The target is an N-acetyltransferase from Bacteroidota. Its binding site spans strands, helices and loops, mixing aromatic side chains, charged groups and exposed backbone.

Target sequence: MNSITYIPQDKDAFALEENGERIAEMIVDIKNGVLSVYHTGVLESAQGRGVGTSLIDAMVAHAREHQLKVFTFCPFVKRHFQRHAFEYADVWLKEE

Starting binder, a 91-residue miniprotein: DDDDDDEDFYYMSKEDFLYFTYRYIYIELRREYKDKGYSSKEIKKLAKKMFNKIISELKKKYPNMDFGKYEDISDYVYFMLDRFEELLAEQ

This is the structural model for those sequences.
């Protein structure tokens, strides 16, 4: 069973689990209406399967639902937003 | 067939982590002090001071820092985030 869950316990993160194992995570922080994305990590065996993009989709859905803007410290998410700028224009808090 | 799989992840290199850490600290300090009369130069000076302190402490906690596994990098990111909040509260 595959699921992506926002886990706000000790550290804010979006995590993807497959068959009870965490295979990827996205470390975030939500403050003052801004969701800041710090790091996206994907287990080596899970790379090449679109897992990072799935985490982005879940994170963006959460931001839209809660009226948050997304600031992209994470280089992977930043590159993805740059490539798809029109798709994320409503949520992307750009540098400057 | 939208193949964004060229976005398959490299793990964050040490250089990438250092750059990310400085940028995080600088941007967060700008946000914290933007309406309090601090110049950009003053904020950059504080950012460099906090960056150097956090990196020094991180190296002490993880003397064999390894950027080959995402879990280890996640630990470094969490450490930095927590220490920044503590140092910011001390300002």
């Amino acid at each position: 069973m595959n699921s992506i869950t926002y886990i706000p316990q000790d550290k804010d993160a979006f995590a993807l689990e497959e068959n009870g194992e965490r295979i990827a995570e996205m470390i975030v922080d939500i403050k003052n209406g801004v969701l800041s994305v710090y790091h996206t990590g994907v287990l080596e065996s899970a790379q090449g399967r679109g897992v990072g993009t799935s985490l982005i989709d879940a994170m963006v859905a959460h931001a839209r639902e809660h009226q948050l803007k997304v600031f992209t410290f994470c280089p992977f998410v930043k590159r993805h937003f740059q490539r798809h700028a029109f798709e994320y224009a409503d949520v992307w808090l750009k540098e400057e | 067939d939208d193949d964004d799989d060229d976005e398959d992840f490299y793990y964050m290199s040490k250089e990438d982590f250092l750059y990310f850490t400085y940028r995080y600290i600088y941007i967060e300090l700008r946000r914290e002090y933007k309406d309090k009369g601090y110049s950009s130069k003053e904020i950059k000076k504080l950012a460099k001071k906090m960056f150097n302190k956090i990196i020094s402490e991180l190296k002490k906690k993880y003397p064999n820092m390894d950027f080959g596994k995402y879990e280890d990098i996640s630990d470094y990111v969490y450490f930095m985030l927590d220490r920044f909040e503590e140092l910011l509260a001390e300002q």

All structures and outcomes here are computed predictions, untested by experiment. Each mutant carries two swaps in the binder and is compared with the parent sequence, the best design so far.

## Mutant 1

What is the effect of Asp5→Glu and Tyr11→Arg on binding?

Prediction: Neutral. In the binder's opening loop, Tyr11 hydrogen-bonds to the backbone of target Val42 and Glu44. Arg11 forms a salt bridge with Glu44 instead, perhaps an even trade. Position 5 contributes little either way. The parent sequence stays.

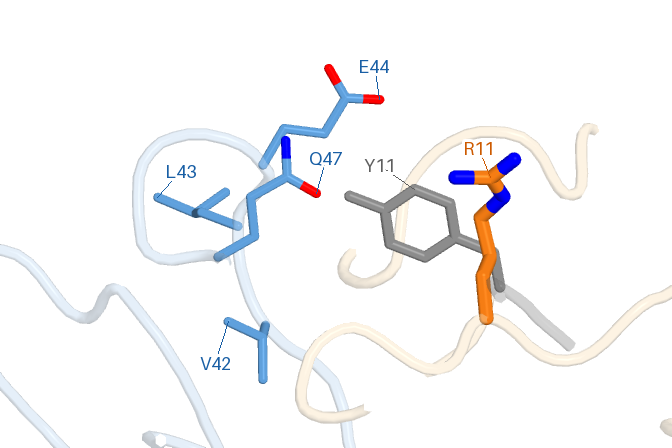
Tyr11→Arg near target Val42 and Glu44, with the old side chain gray, the new one orange and target residues blue. These views use one predicted model apiece and draw its polar contacts as dashes; a bond that most other predictions lack is treated as absent in the text.

## Mutant 2

What is the verdict on Asp8→Ser and Tyr11→Ile?

Prediction: Neutral. Ser8 gives up aspartate's hydrogen bond to the backbone of target Gly48, and Ile11 makes no lasting contact. The old hydrogen bonds from these loop positions seem dispensable. Neither swap is kept.

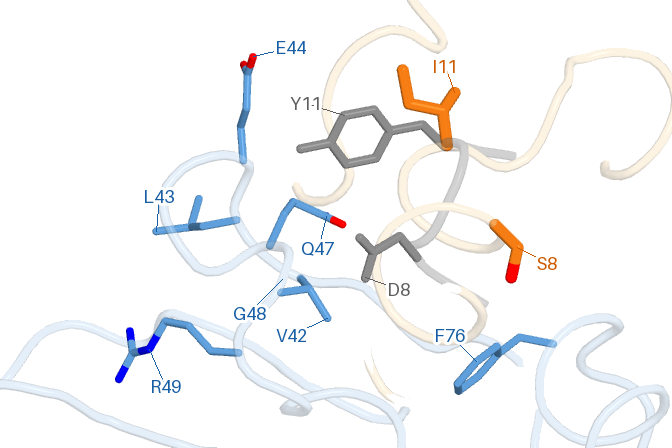
Asp8→Ser and Tyr11→Ile near target Val42, Glu44, Gly48 and Phe76.

## Mutant 3

Are Ser13→Thr and Arg23→Glu bad news for binding?

Prediction: No, they are good news. Position 23, in the binder's first helix, trades a salt bridge with target Glu95 for packing against target Phe73. Position 13 stays out of contact, but nearby Phe9 now rests on target Thr40 and Gly41, so a better-seated loop may contribute. This mutant becomes the parent sequence.

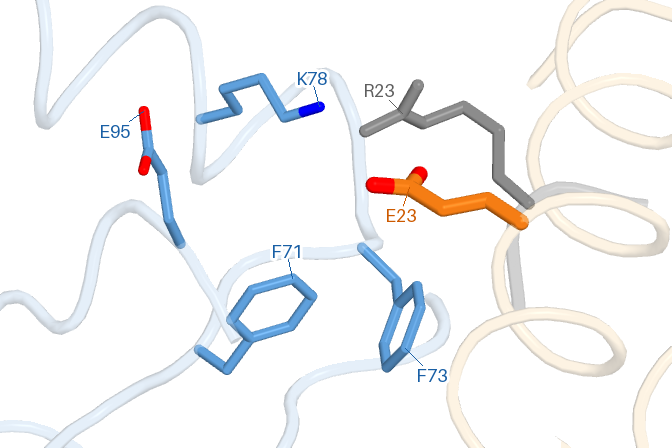
Arg23→Glu near target Phe73 and Glu95.

## Mutant 4

Would Asp8→Trp and Ile27→Tyr compromise the binder's hold?

Prediction: Yes, probably. Trp8 reaches target Gln47, which binder Phe9 no longer touches. In the first helix, Tyr27 keeps isoleucine's contacts with target Phe71 and Phe73 but loses Glu96. The added bulk may displace useful contacts. Both swaps are dropped.

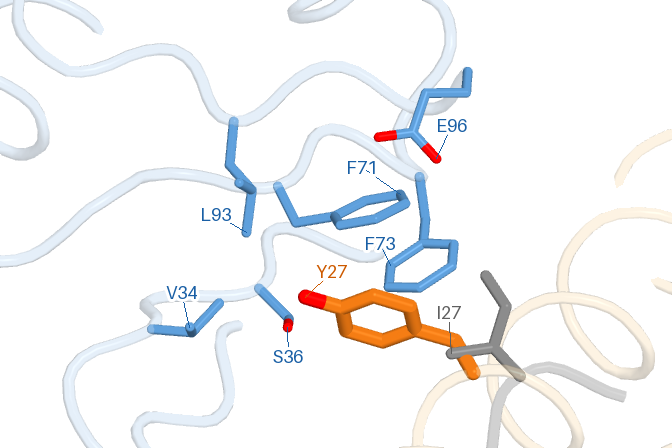
Ile27→Tyr near target Phe71, Phe73 and Glu96.

## Mutant 5

How do Tyr11→Pro and Glu71→Gly affect binding?

Prediction: Positively. Pro11 gives up tyrosine's hydrogen bonds, and Gly71 loses a glancing contact with target Leu43. Neither engages the target, so the benefit may come through loop shape, as proline stiffens a backbone and glycine frees it. Binder Tyr70 gains a hydrogen bond to the backbone of target Ala24. Both swaps are carried forward.

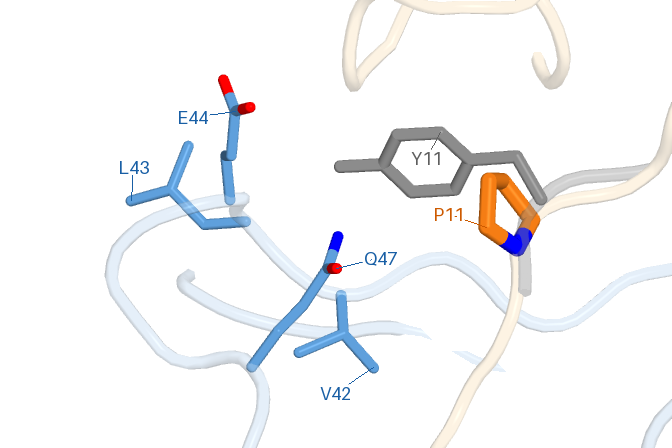
Tyr11→Pro near target Val42, Glu44 and Gln47.

## Mutant 6

Your verdict on Phe9→Leu and Tyr70→Val?

Prediction: Strongly detrimental. Phe9 covers target Thr40, Gly41, Val42, Gln47 and Phe76, whereas Leu9 reaches only Val42 and Phe76. Val70, in a loop before the third helix, loses the bond to target Ala24, and the binder shifts. Smaller side chains may fill these spaces poorly. The parent sequence stands.

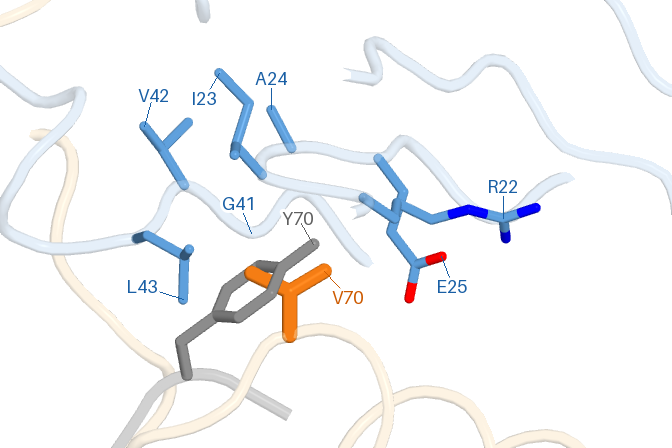
Tyr70→Val near target Ala24, Gly41, Val42 and Leu43.

## Mutant 7

May I ask whether Glu23→Ala and Glu28→Asp are bad news for binding?

Prediction: Yes, very bad news. In the first helix, Ala23 only grazes target Phe73, where glutamate packs. Asp28 gains a salt bridge with target Lys31, apparently without compensating. Lost packing may matter, though these small changes hardly explain so large a drop. Neither swap is kept.

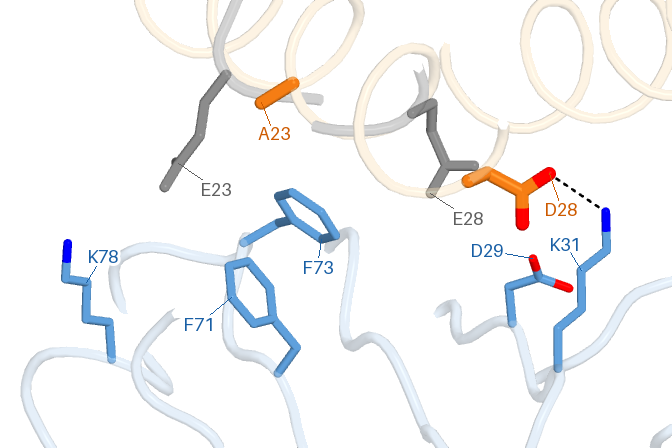
Glu23→Ala and Glu28→Asp near target Phe73 and Lys31.

## Mutant 8

Would Phe9→Tyr and Tyr10→Phe loosen the binder's hold?

Prediction: Unlikely; the hold would probably tighten. Tyr9 keeps the ring's packing and adds hydrogen bonds to the backbone of target Thr40 and Val42. Phe10 gives up a hydrogen bond to target Pro75 but packs against Pro75, Phe76 and Arg79. The hydroxyl seems better placed at position 9. This is the new parent sequence.

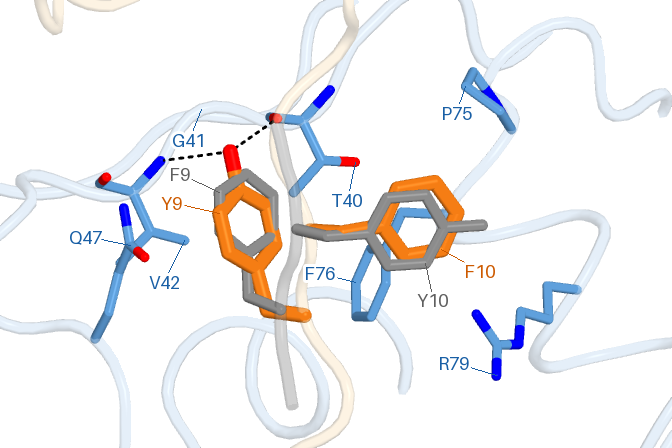
Phe9→Tyr and Tyr10→Phe near target Thr40, Val42, Pro75, Phe76 and Arg79.

## Mutant 9

How do Phe10→Tyr and Tyr24→Val affect binding?

Prediction: Negatively. Tyr10 adds a hydrogen bond to target Arg79, but neighboring Tyr9 loses both of its bonds to the target's backbone. In the first helix, Val24 still touches target Tyr38 and Phe73, with less surface to offer. Either change could be costly, and both are dropped.

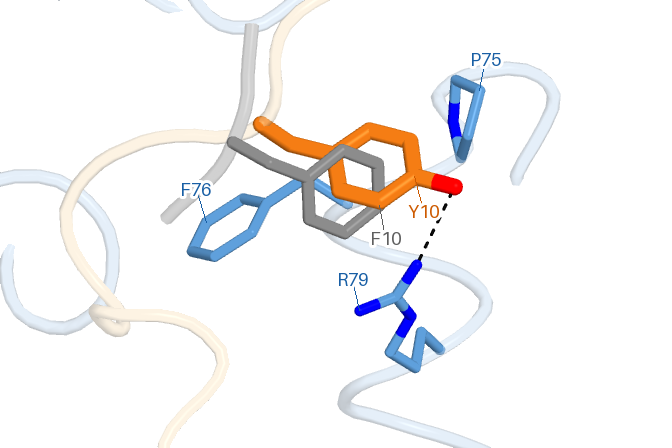
Phe10→Tyr near target Pro75, Phe76 and Arg79.

## Mutant 10

What is the verdict on Phe10→Tyr and Ile27→Val?

Prediction: Detrimental. This time Tyr10 keeps only target Pro75, losing Phe76 and Arg79. The shorter Val27 retains target Phe73 but no longer reaches Phe71. Thinner packing at both spots plausibly explains the decline. The parent sequence stays.

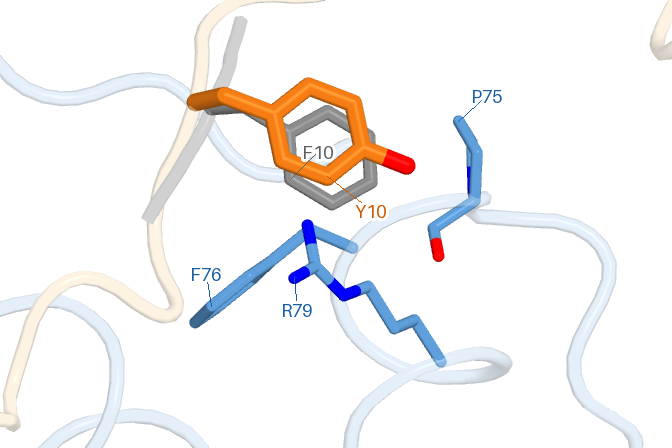
Phe10→Tyr beside target Pro75, Phe76 and Arg79.

## Mutant 11

Are Asp2→Glu and Tyr78→Arg bad news for binding?

Prediction: Yes, they are. Position 2 stays out of contact. In the third helix, Tyr78 lies against target Lys11 and Ile27. Arg78 loses Lys11 and bridges to target Glu25, but sits near target Arg22, whose like charge may offset that gain. Both swaps are discarded.

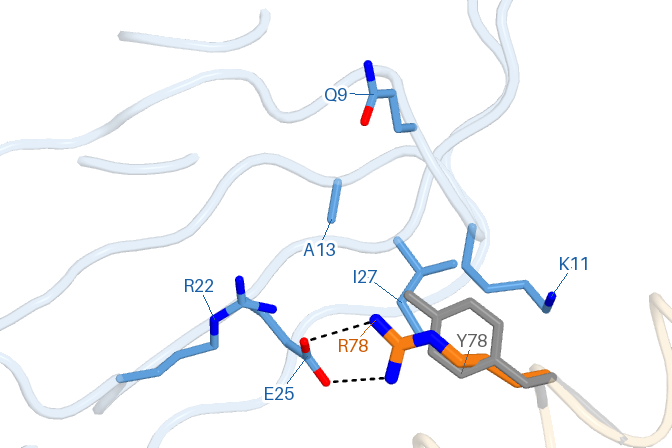
Tyr78→Arg near target Lys11, Arg22, Glu25 and Ile27.

## Mutant 12

Would Met12→Ser and Tyr70→Leu compromise the hold?

Prediction: Yes, they likely would. Ser12, in the opening loop, loses methionine's contact with target His39. Leu70 still packs widely but lacks the hydrogen bond to target Ala24. The binder moves and Tyr9 leaves target Thr40, suggesting that one or both original residues help seat it. The parent sequence stands.

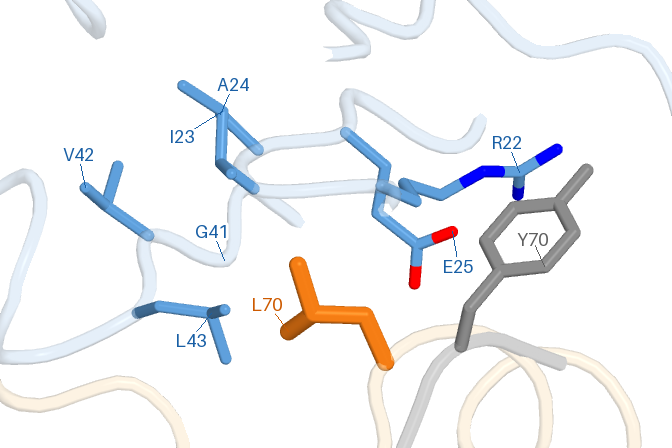
Tyr70→Leu near target Ile23, Ala24 and Leu43, with the old binder laid onto the new pose.

## Mutant 13

What effect do Phe10→Trp and Phe20→Tyr have on binding?

Prediction: Strongly negative. Trp10 touches the same target residues as phenylalanine, but Tyr9 loses its bond to target Val42. In the first helix, Tyr20 keeps target Phe73 while trading Tyr38 for Pro75. Crowding is possible, though the contacts leave the size of the loss unexplained. Neither swap is kept.

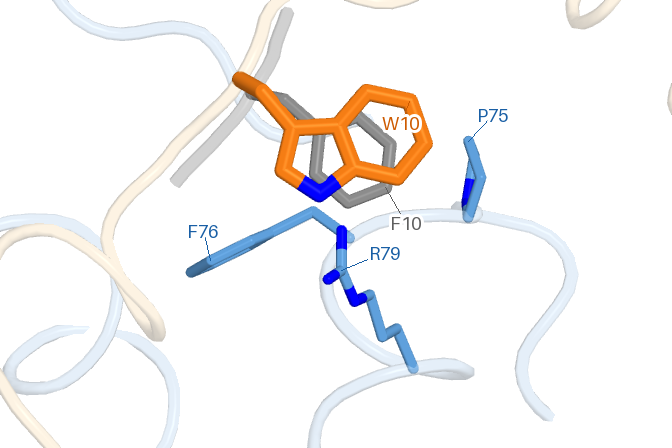
Phe10→Trp near target Pro75, Phe76 and Arg79.

## Mutant 14

Your verdict on Phe10→Val and Tyr24→Phe?

Prediction: Detrimental. Phe24 preserves the packing against target Tyr38 and Phe73, while Val10 loses its grip on target Pro75, Phe76 and Arg79. The missing ring at position 10 is the likelier cause. The parent sequence stays.

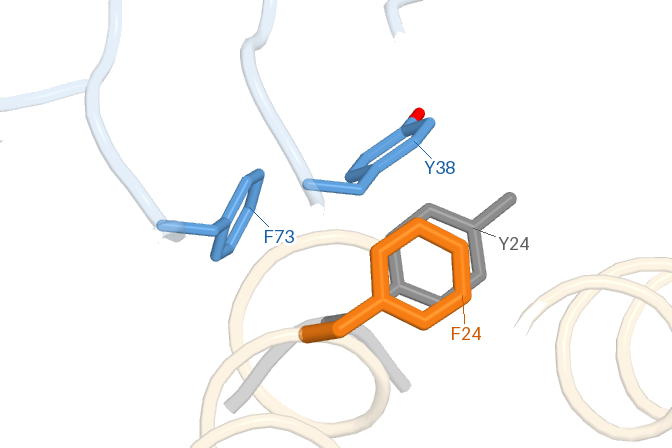
Tyr24→Phe near target Tyr38 and Phe73.

## Mutant 15

Do Asp8→Met and Arg30→Tyr spell bad news for binding?

Prediction: Yes, bad news. In this parent sequence, Asp8 forms a salt bridge with target Arg83, which uncharged Met8 merely brushes. Tyr30, in the first helix, loses arginine's contact with target Glu96. Each swap removes a charge facing its opposite, a plausible cost. Both are dropped.

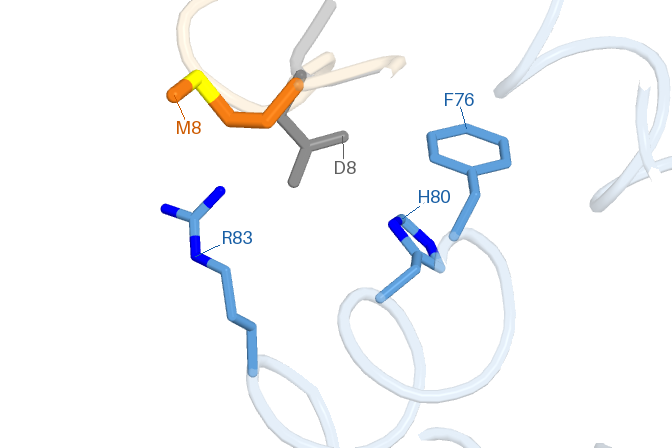
Asp8→Met near target Phe76 and Arg83.

## Mutant 16

Would Tyr9→Leu and Met12→Trp weaken the hold?

Prediction: Yes, probably severely. Leu9 loses both hydrogen bonds to the target's backbone, along with packing on target Gly41 and Gln47. Trp12 leaves target His39 for Tyr38 and Pro75, and binder Phe10 slips off target Phe76. The loop seems to fit poorly. The parent sequence stands.

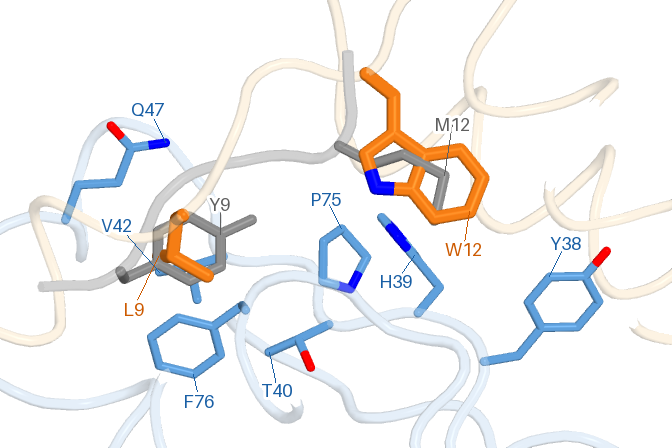
Tyr9→Leu and Met12→Trp near target Tyr38, His39, Thr40, Val42 and Pro75.

## Mutant 17

What is the effect of Tyr24→Trp and Tyr70→Phe on binding?

Prediction: Neutral. Trp24 keeps the packing on target Tyr38 and Phe73 and adds a hydrogen bond to Tyr38. Phe70 loses the bond to target Ala24 but spreads onto Arg22 and Glu25. Keeping rings at both positions may be what matters. The parent sequence is retained.

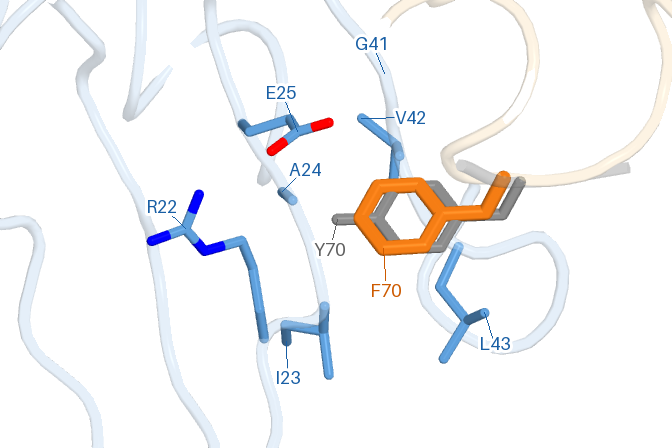
Tyr70→Phe near target Arg22, Ala24, Glu25 and Leu43.

## Mutant 18

What is the verdict on Tyr9→Phe and Tyr70→Arg?

Prediction: Detrimental. Phe9 packs as tyrosine does but has no hydroxyl to bond with target Thr40 and Val42. Arg70 makes no lasting contact, perhaps because a flexible, charged chain suits this largely nonpolar patch poorly. Neither swap is kept.

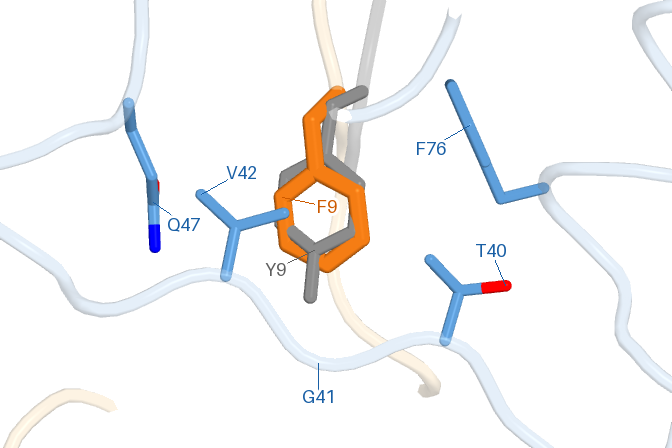
Tyr9→Phe near target Thr40, Gly41 and Val42.

## Mutant 19

Are Tyr9→Leu and Phe10→Val bad news for binding?

Prediction: Yes, very bad news. Leu9 keeps only part of tyrosine's packing and none of its hydrogen bonds, and Val10 disengages. The binder shifts, with Glu23 leaving target Phe73. The two rings appear to anchor more than their own loop. The parent sequence stays.

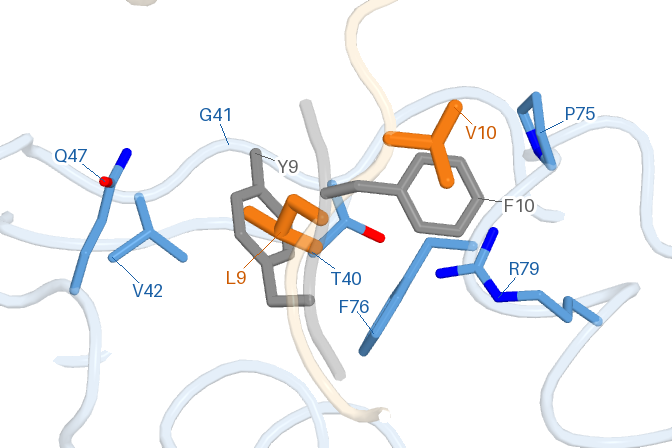
Tyr9→Leu and Phe10→Val near target Thr40, Val42, Pro75 and Phe76.

## What the target wants

The best design is mutant 8, predicted to be far better than the start and to form a confidently modelled interface. It carries Phe9→Tyr, Tyr10→Phe, Tyr11→Pro, Ser13→Thr, Arg23→Glu and Glu71→Gly.

Final binder: DDDDDDEDYFPMTKEDFLYFTYEYIYIELRREYKDKGYSSKEIKKLAKKMFNKIISELKKKYPNMDFGKYGDISDYVYFMLDRFEELLAEQ

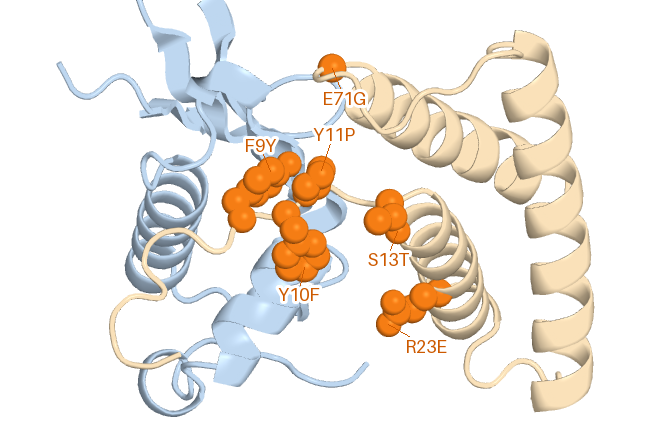
The final complex, with the target pale blue, the binder pale orange and side chains that differ from the start as orange spheres.

Because swaps come in pairs, each position's role is an inference. The predictions favor aromatic anchors in the binder's loops: Tyr9 bonding to the backbone of target Thr40 and Val42, Phe10 against target Pro75, Phe76 and Arg79, and tyrosine or phenylalanine at 70 over target Ala24 and Leu43. Pro11 and Gly71 are favored together without steady contact.

Along the first helix, they favor Phe20, Glu23, a large ring at 24 and Ile27 around the target's Tyr38, Phe71 and Phe73. Supporting contacts pair binder Asp8 with target Arg83, binder Met12 with target His39, and binder Tyr78 with target Lys11 and Ile27.

The predictions argue against leucine at binder position 9, any tested replacement for Phe10 or Ile27, nonaromatic residues at 70, and arginine at 78. A new salt bridge appears to be a poor substitute for a side chain that already packs well.